Antibody mutations against an HTH cro/C1-type domain

An asparagine near the end of a helix sat at the centre of this site, hydrogen bonded to the backbone of the antibody's CDR-H3 loop. The target was an HTH cro/C1-type domain-containing protein from the Terrabacteria group, and the binder was an antibody Fv. All structures and outcomes described here were computed, and none was verified in the laboratory.

Target sequence: MSKVYLKKLGKNIRNARINNGLSQEKLAELIGKTRNYVGMVERAELNVSVKSLFDFAKVLNVEPKEFFEF

Starting design: VH: EVQLVESGGGLVQPGGSLRLSCAASGFDINYYGMHWVRQAPGKGLEWVASINPYLGLTYYADSVKGRFTISADTSKNTAYLQMNSLRAEDTAVYYCARLSGSINYPGYFEYWGQGTLVTVSS VL: DIQMTQSPSSLSASVGDRVTITCRASQSISDYLAWYQQKPGKAPKLLIYSADKLQSGVPSRFSGSRSGTDFTLTISSLQPEDFATYYCQQITLDGGLVVTFGQGTKVEIK

Numbering runs sequentially along each chain, and residues without a heavy-chain or light-chain label belong to the target. The central asparagine was Asn19. CDR-H3 and the light chain covered its helix around Asn15 and Ile18, while CDR-H2 met Asn20, Gly21 and Leu22 and reached across to Lys58 and Asn61. Each trial was built on the current lead, initially the starting design, and compared with it.

The first trial paired heavy-chain proline 106 to serine with light-chain leucine 93 to phenylalanine, and came out behind in the prediction. The serine kept the proline's contacts with Asn15 and Ile18 and added a hydrogen bond to Asn15. The phenylalanine lay against Ile18, Gly21 and Leu22, as the leucine had, and also reached Ser23. These added contacts did not explain the setback, and neither mutation could be blamed individually.

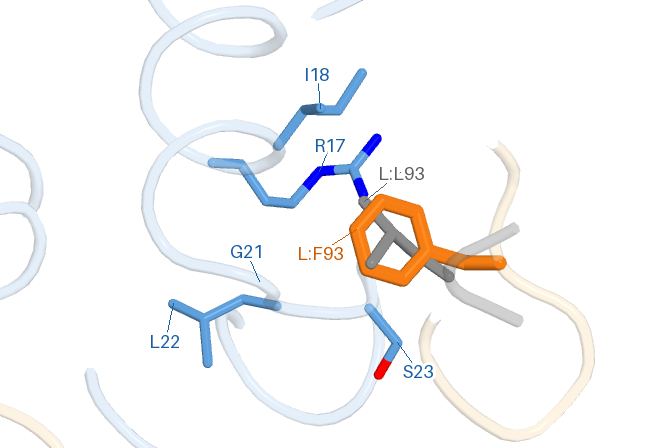
Light-chain leucine 93 to phenylalanine near Ile18, Gly21, Leu22 and Ser23, with the old side chain in gray, the new one in orange and target residues in blue. Here and below, any dashes link polar atoms that lie close in one sampled model; a bond that most other predictions lack is treated as absent in the text.

With light-chain leucine 93 to tyrosine, the modelled interface deteriorated sharply. The leucine had spanned Ile18, Gly21 and Leu22, but the tyrosine retained only Ile18. Since phenylalanine had kept all of these contacts, the added hydroxyl may have been hard to accommodate against this largely nonpolar patch.

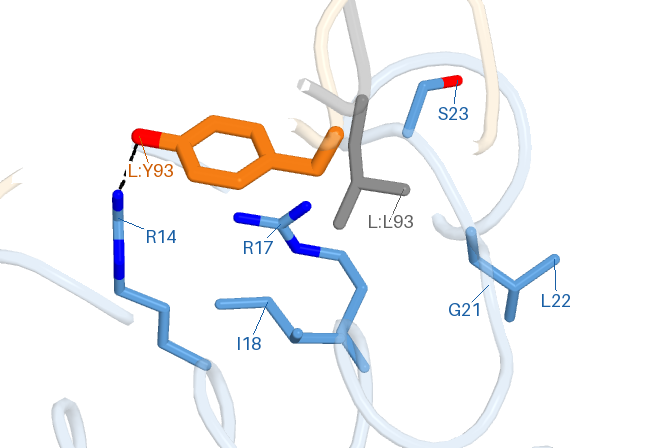
Light-chain leucine 93 to tyrosine, shown with Ile18, Gly21 and Leu22.

Heavy-chain glycine 101 to proline was predicted to be severely damaging. The glycine's backbone had hydrogen bonded to Asn19, and after the mutation the antibody could not be placed reliably on the target. Proline lacks an amide hydrogen and restricts the backbone, so it probably could not reproduce the shape that glycine allowed.

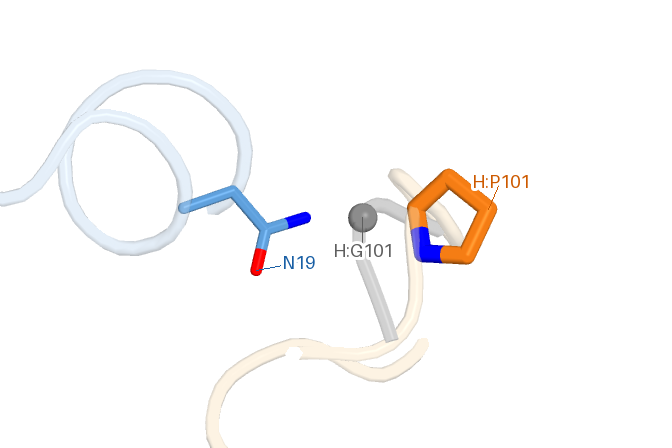
Heavy-chain glycine 101 to proline beside Asn19.

Changing heavy-chain proline 106 to tyrosine put the design far behind in the prediction. The proline had rested on Asn15 and Ile18, whereas the variant yielded no trustworthy binding arrangement. A large aromatic group may not have fitted so close to the helix, and the loop may also have depended on the rigidity of the proline ring.

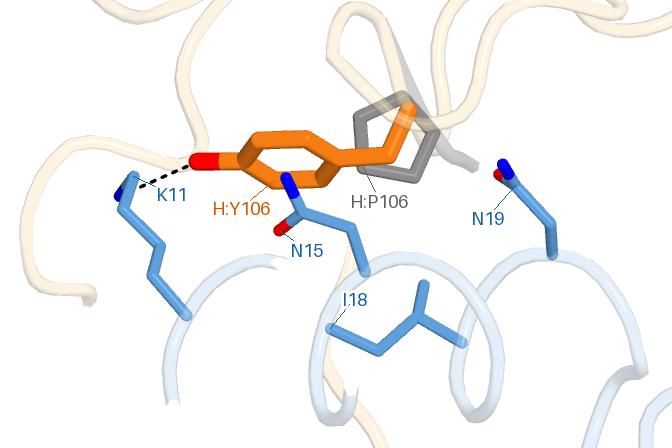
Heavy-chain proline 106 to tyrosine, with Lys11, Asn15, Ile18 and Asn19.

Heavy-chain leucine 99 to threonine caused a large deterioration in the modelled interface. The leucine had sat against Asn19 from the base of CDR-H3, and with threonine the position of the antibody became uncertain. The shorter side chain, which branches next to the backbone, plausibly left Asn19 and the surrounding loop poorly supported.

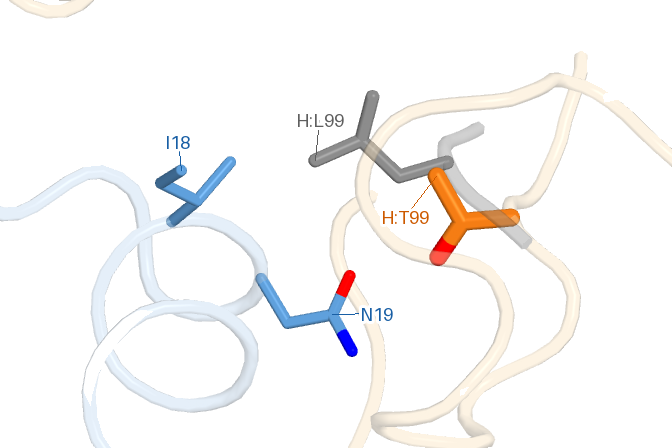
Heavy-chain leucine 99 to threonine next to Ile18 and Asn19.

The mutation of heavy-chain asparagine 52 to glutamate was predicted to be highly damaging. This CDR-H2 asparagine had hydrogen bonded to the backbone of Asn20, and no dependable complex emerged without it. Helix ends of this kind expose carbonyl oxygens, which suit a donor such as the asparagine amide. Glutamate, longer and negatively charged, would be expected to repel them.

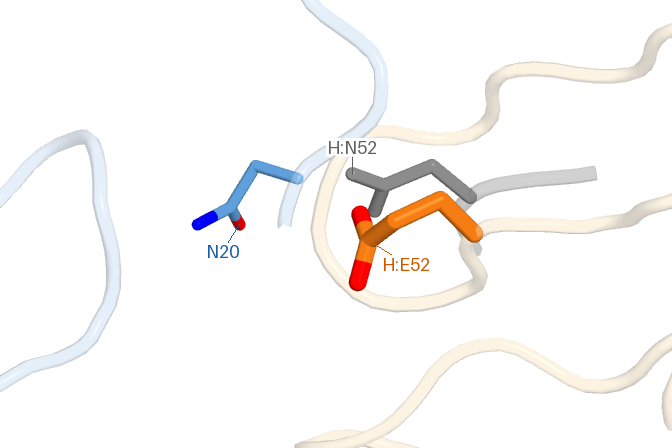
Heavy-chain asparagine 52 to glutamate beside Asn20.

When heavy-chain isoleucine 103 was changed to glutamine, the design came out well behind in the prediction. The isoleucine had nestled against Asn12, Ala16 and Phe67, and the glutamine traded that packing for a hydrogen bond to Glu66. Its backbone bond to Asn15 survived, and heavy-chain Asn104 gained one to the same residue. The new polar contacts apparently could not compensate for taking a hydrophobic group away from Ala16 and Phe67.

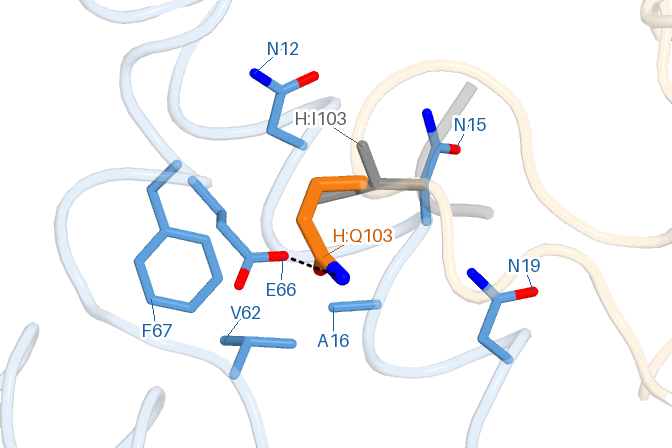
Heavy-chain isoleucine 103 to glutamine among Asn12, Asn15, Ala16, Glu66 and Phe67.

Heavy-chain leucine 99 to arginine made the modelled interface deteriorate. Like the leucine, the arginine lay against Asn19, and it added hydrogen bonds to the backbone of Ile18 and Asn19. Its long stem may have replaced the leucine better than threonine had, but the cost of burying a charge probably outweighed the new bonds.

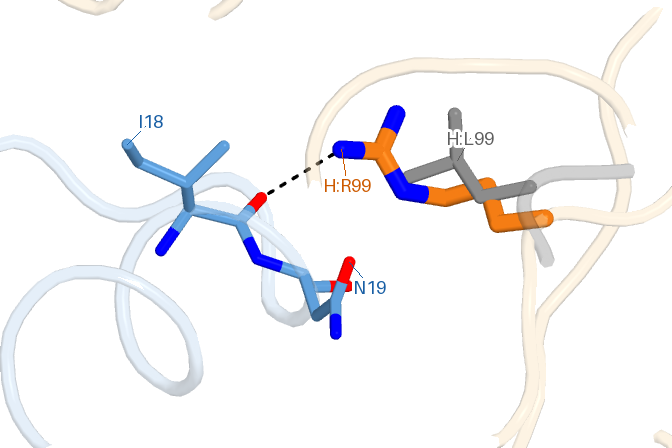
Heavy-chain leucine 99 to arginine, shown with Ile18 and Asn19.

Together, heavy-chain leucine 57 to alanine and light-chain isoleucine 91 to valine were predicted to be damaging. The alanine touched Lys26 but gave up the leucine's contact with Leu22, and the valine only grazed Ile18, on which the isoleucine had rested. Both mutations thinned the hydrophobic packing, a likely cause of the loss, although their shares could not be separated.

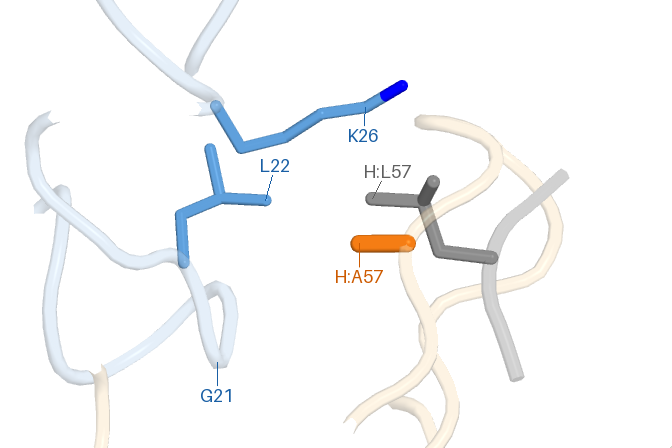
Heavy-chain leucine 57 to alanine near Gly21, Leu22 and Lys26.

A trial of heavy-chain glycine 101 to threonine ended far behind in the prediction. The backbone hydrogen bond to Asn19 remained, and heavy-chain Asn104 picked up one to Asn15, so the contacts did not account for the result. Taken with the proline variant, it suggested that the loop needed either glycine's backbone freedom or its lack of a side chain.

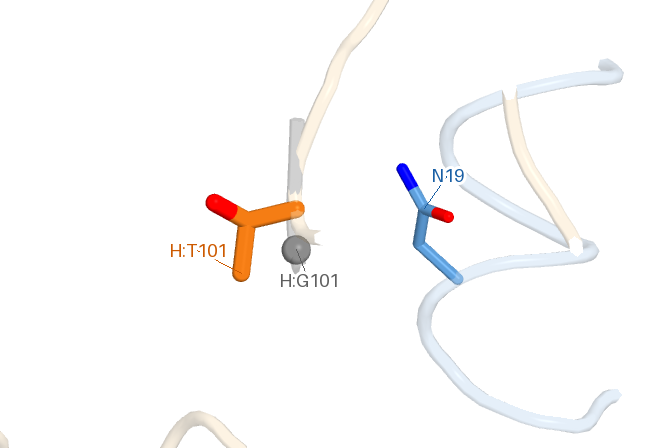
Heavy-chain glycine 101 to threonine beside Asn19.

After heavy-chain glycine 107 to aspartate, the modelled interface deteriorated greatly. This glycine had also offered a backbone hydrogen bond to Asn19, and the variant could not be positioned with any certainty. Where the main chain approached the target so closely, there was probably little room for a side chain, especially a charged one.

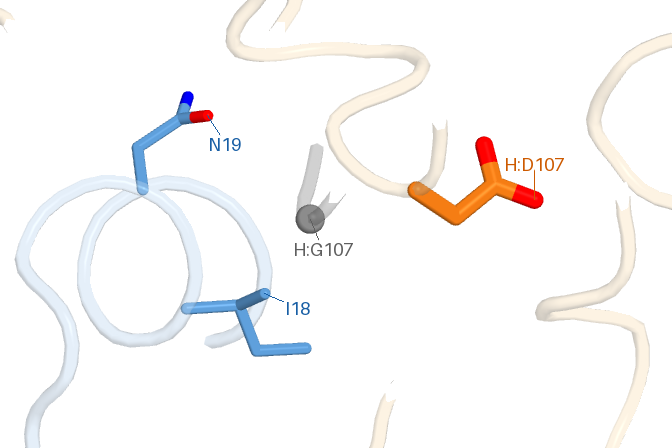
Heavy-chain glycine 107 to aspartate next to Ile18 and Asn19.

Heavy-chain tyrosine 105 to isoleucine was predicted to be advantageous, and this design replaced the starting one as the current lead. Both side chains made only glancing contact with Asn19, so target contacts offered no explanation. The smaller, branched residue may have helped CDR-H3 settle into its bound shape.

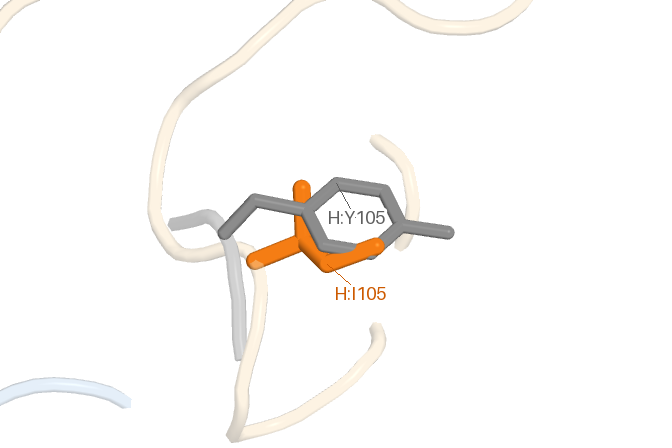
Heavy-chain tyrosine 105 to isoleucine, with no target residue near enough to be drawn.

Built on that design, heavy-chain leucine 99 to lysine came out behind in the prediction. The lysine hydrogen bonded to the backbone of Ile18 but lost the leucine's packing against Asn19. Threonine, arginine and lysine had now all fallen short of leucine, which suggested that a nonpolar side chain of the right size mattered more here than extra hydrogen bonds.

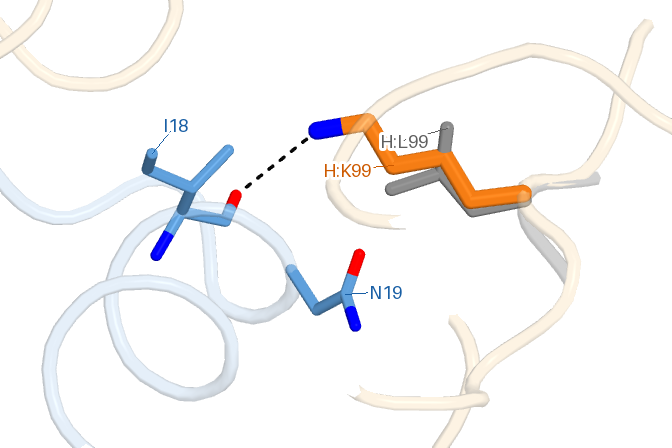
Heavy-chain leucine 99 to lysine, shown with Ile18 and Asn19.

Light-chain aspartate 94 to asparagine was predicted to be damaging. In the current lead, this CDR-L3 aspartate formed a salt bridge with Arg17 and touched Gln24, though it also lay near the negative charge of Glu42. The asparagine kept none of these and merely brushed Ser23. Losing the attraction to Arg17 seemingly cost more than was gained by easing the repulsion.

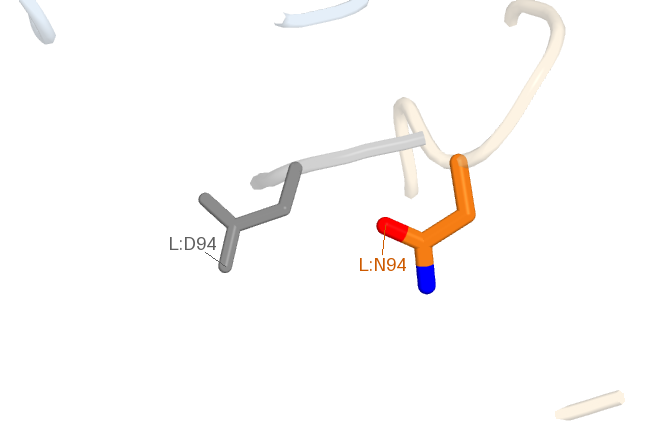
Light-chain aspartate 94 to asparagine, with the old binder laid onto the new pose and no target residue close enough to appear.

With heavy-chain tyrosine 54 to arginine, the modelled interface improved, and the mutation joined heavy-chain Ile105 in the current lead. The tyrosine had hydrogen bonded to the backbone of Lys58 and leaned on Asn61. The arginine kept the Asn61 contact and bonded instead to Asn20 and the backbone of Val59. Its flexible, positively charged donor group probably suited the oxygens where these two helices ended, and let it link them.

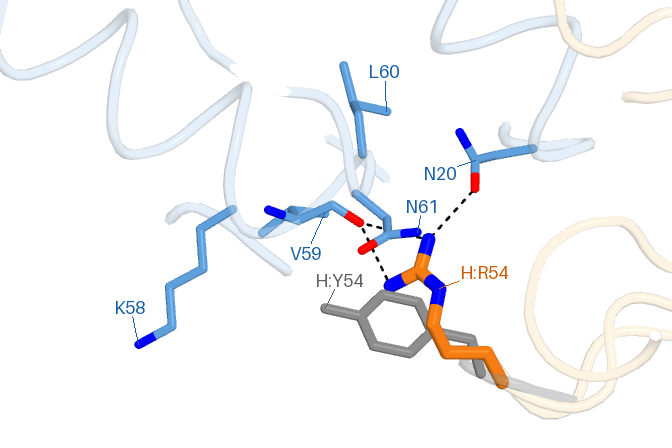
Heavy-chain tyrosine 54 to arginine among Asn20, Lys58, Val59 and Asn61.

The combination of heavy-chain asparagine 104 to lysine and heavy-chain tyrosine 108 to alanine came out ahead in the prediction, and both were carried forward. The asparagine had lightly touched Asn12 and Glu69, and the lysine only skimmed Glu69. Position 108 had no consistent target contact before or after, while heavy-chain Arg54 lost its packing on Asn61. These contacts did not explain the gain. Longer-range attraction to Glu69 or a change in loop shape was possible, but neither mutation was tested alone.

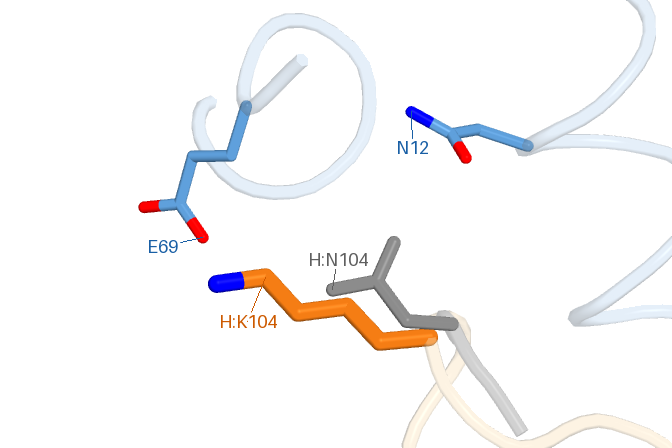
Heavy-chain asparagine 104 to lysine near Asn12 and Glu69.

Heavy-chain tyrosine 31 to alanine was predicted to be tolerated, with no clear change, so the current lead kept its tyrosine. That CDR-H1 ring had rested on Asn61, which the alanine scarcely reached. Heavy-chain Arg54 regained its contact with Asn61, perhaps compensating, while heavy-chain Leu55 slipped off Asn20.

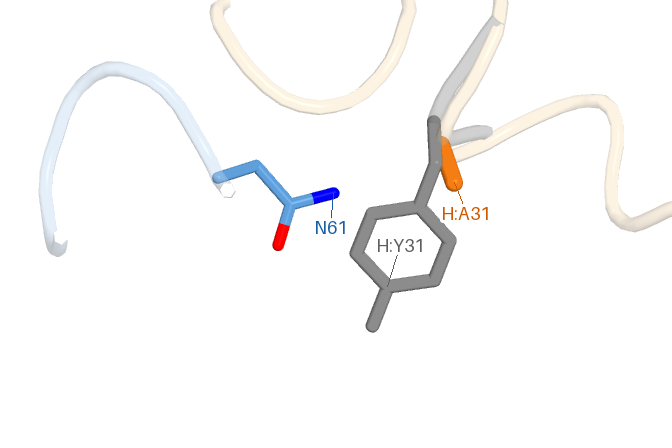
Heavy-chain tyrosine 31 to alanine beside Asn61.

Heavy-chain serine 102 to alanine came out about level in the prediction and was not adopted. The backbone hydrogen bond to Asn19 persisted, which suggested that the serine hydroxyl contributed little. Heavy-chain Gly101 recovered its own bond to Asn19, absent in the current lead, and heavy-chain Leu55 lost contact with Asn20.

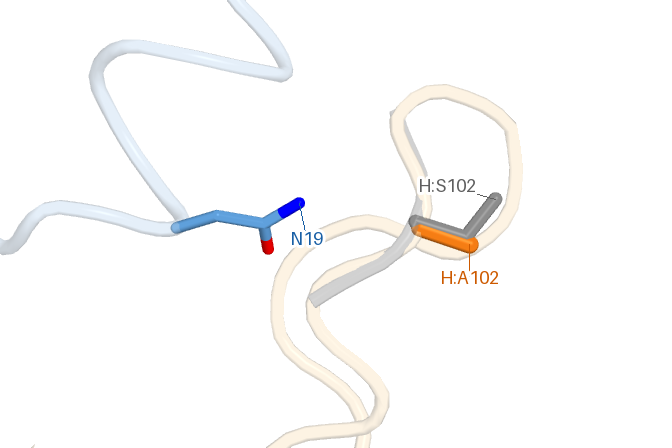
Heavy-chain serine 102 to alanine beside Asn19.

The best design overall carried the heavy-chain mutations tyrosine 54 to arginine, asparagine 104 to lysine, tyrosine 105 to isoleucine and tyrosine 108 to alanine, with the light chain unchanged. It came out far ahead of the starting design in the prediction, and its interface was modelled with confidence.

Final design: VH: EVQLVESGGGLVQPGGSLRLSCAASGFDINYYGMHWVRQAPGKGLEWVASINPRLGLTYYADSVKGRFTISADTSKNTAYLQMNSLRAEDTAVYYCARLSGSIKIPGAFEYWGQGTLVTVSS VL: DIQMTQSPSSLSASVGDRVTITCRASQSISDYLAWYQQKPGKAPKLLIYSADKLQSGVPSRFSGSRSGTDFTLTISSLQPEDFATYYCQQITLDGGLVVTFGQGTKVEIK

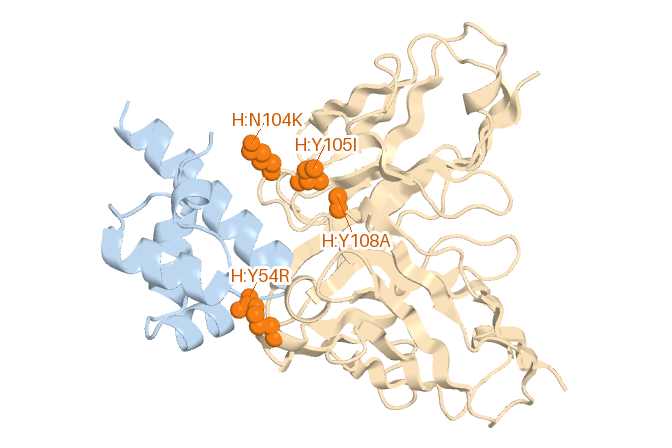
The whole final complex, with the target in pale blue, the binder in pale orange and the side chains that differ from the start as orange spheres.

Above all, the predictions favored a CDR-H3 whose backbone could close around Asn19. That meant glycine at heavy-chain positions 101 and 107, proline at 106, a small residue at 102 and leucine at 99. They also favored aliphatic packing, with heavy-chain Ile103 against Ala16 and light-chain Leu93 on Gly21 and Leu22. Heavy-chain Leu57 on Leu22 and light-chain Ile91 on Ile18 appeared worth keeping, although they were only tested together.

The preferred polar groups were hydrogen bond donors at the helix ends, namely heavy-chain Asn52 toward Asn20 and heavy-chain Arg54 toward Asn20 and Val59. An acid was preferred at light-chain position 94, though its bridge to Arg17 was not evident in the final model. There, light-chain Asp31 paired with Lys11 and light-chain Tyr32 bonded to Lys11 and Asn15, but neither position was varied.

The predictions argued against acids at heavy-chain positions 52 and 107, tyrosine at heavy-chain 106 or light-chain 93, and trading the hydrophobic residues at heavy-chain 99 and 103 for polar ones, even when new hydrogen bonds formed. They left most room for change at heavy-chain position 54 and at the CDR-H3 positions that hardly met the target.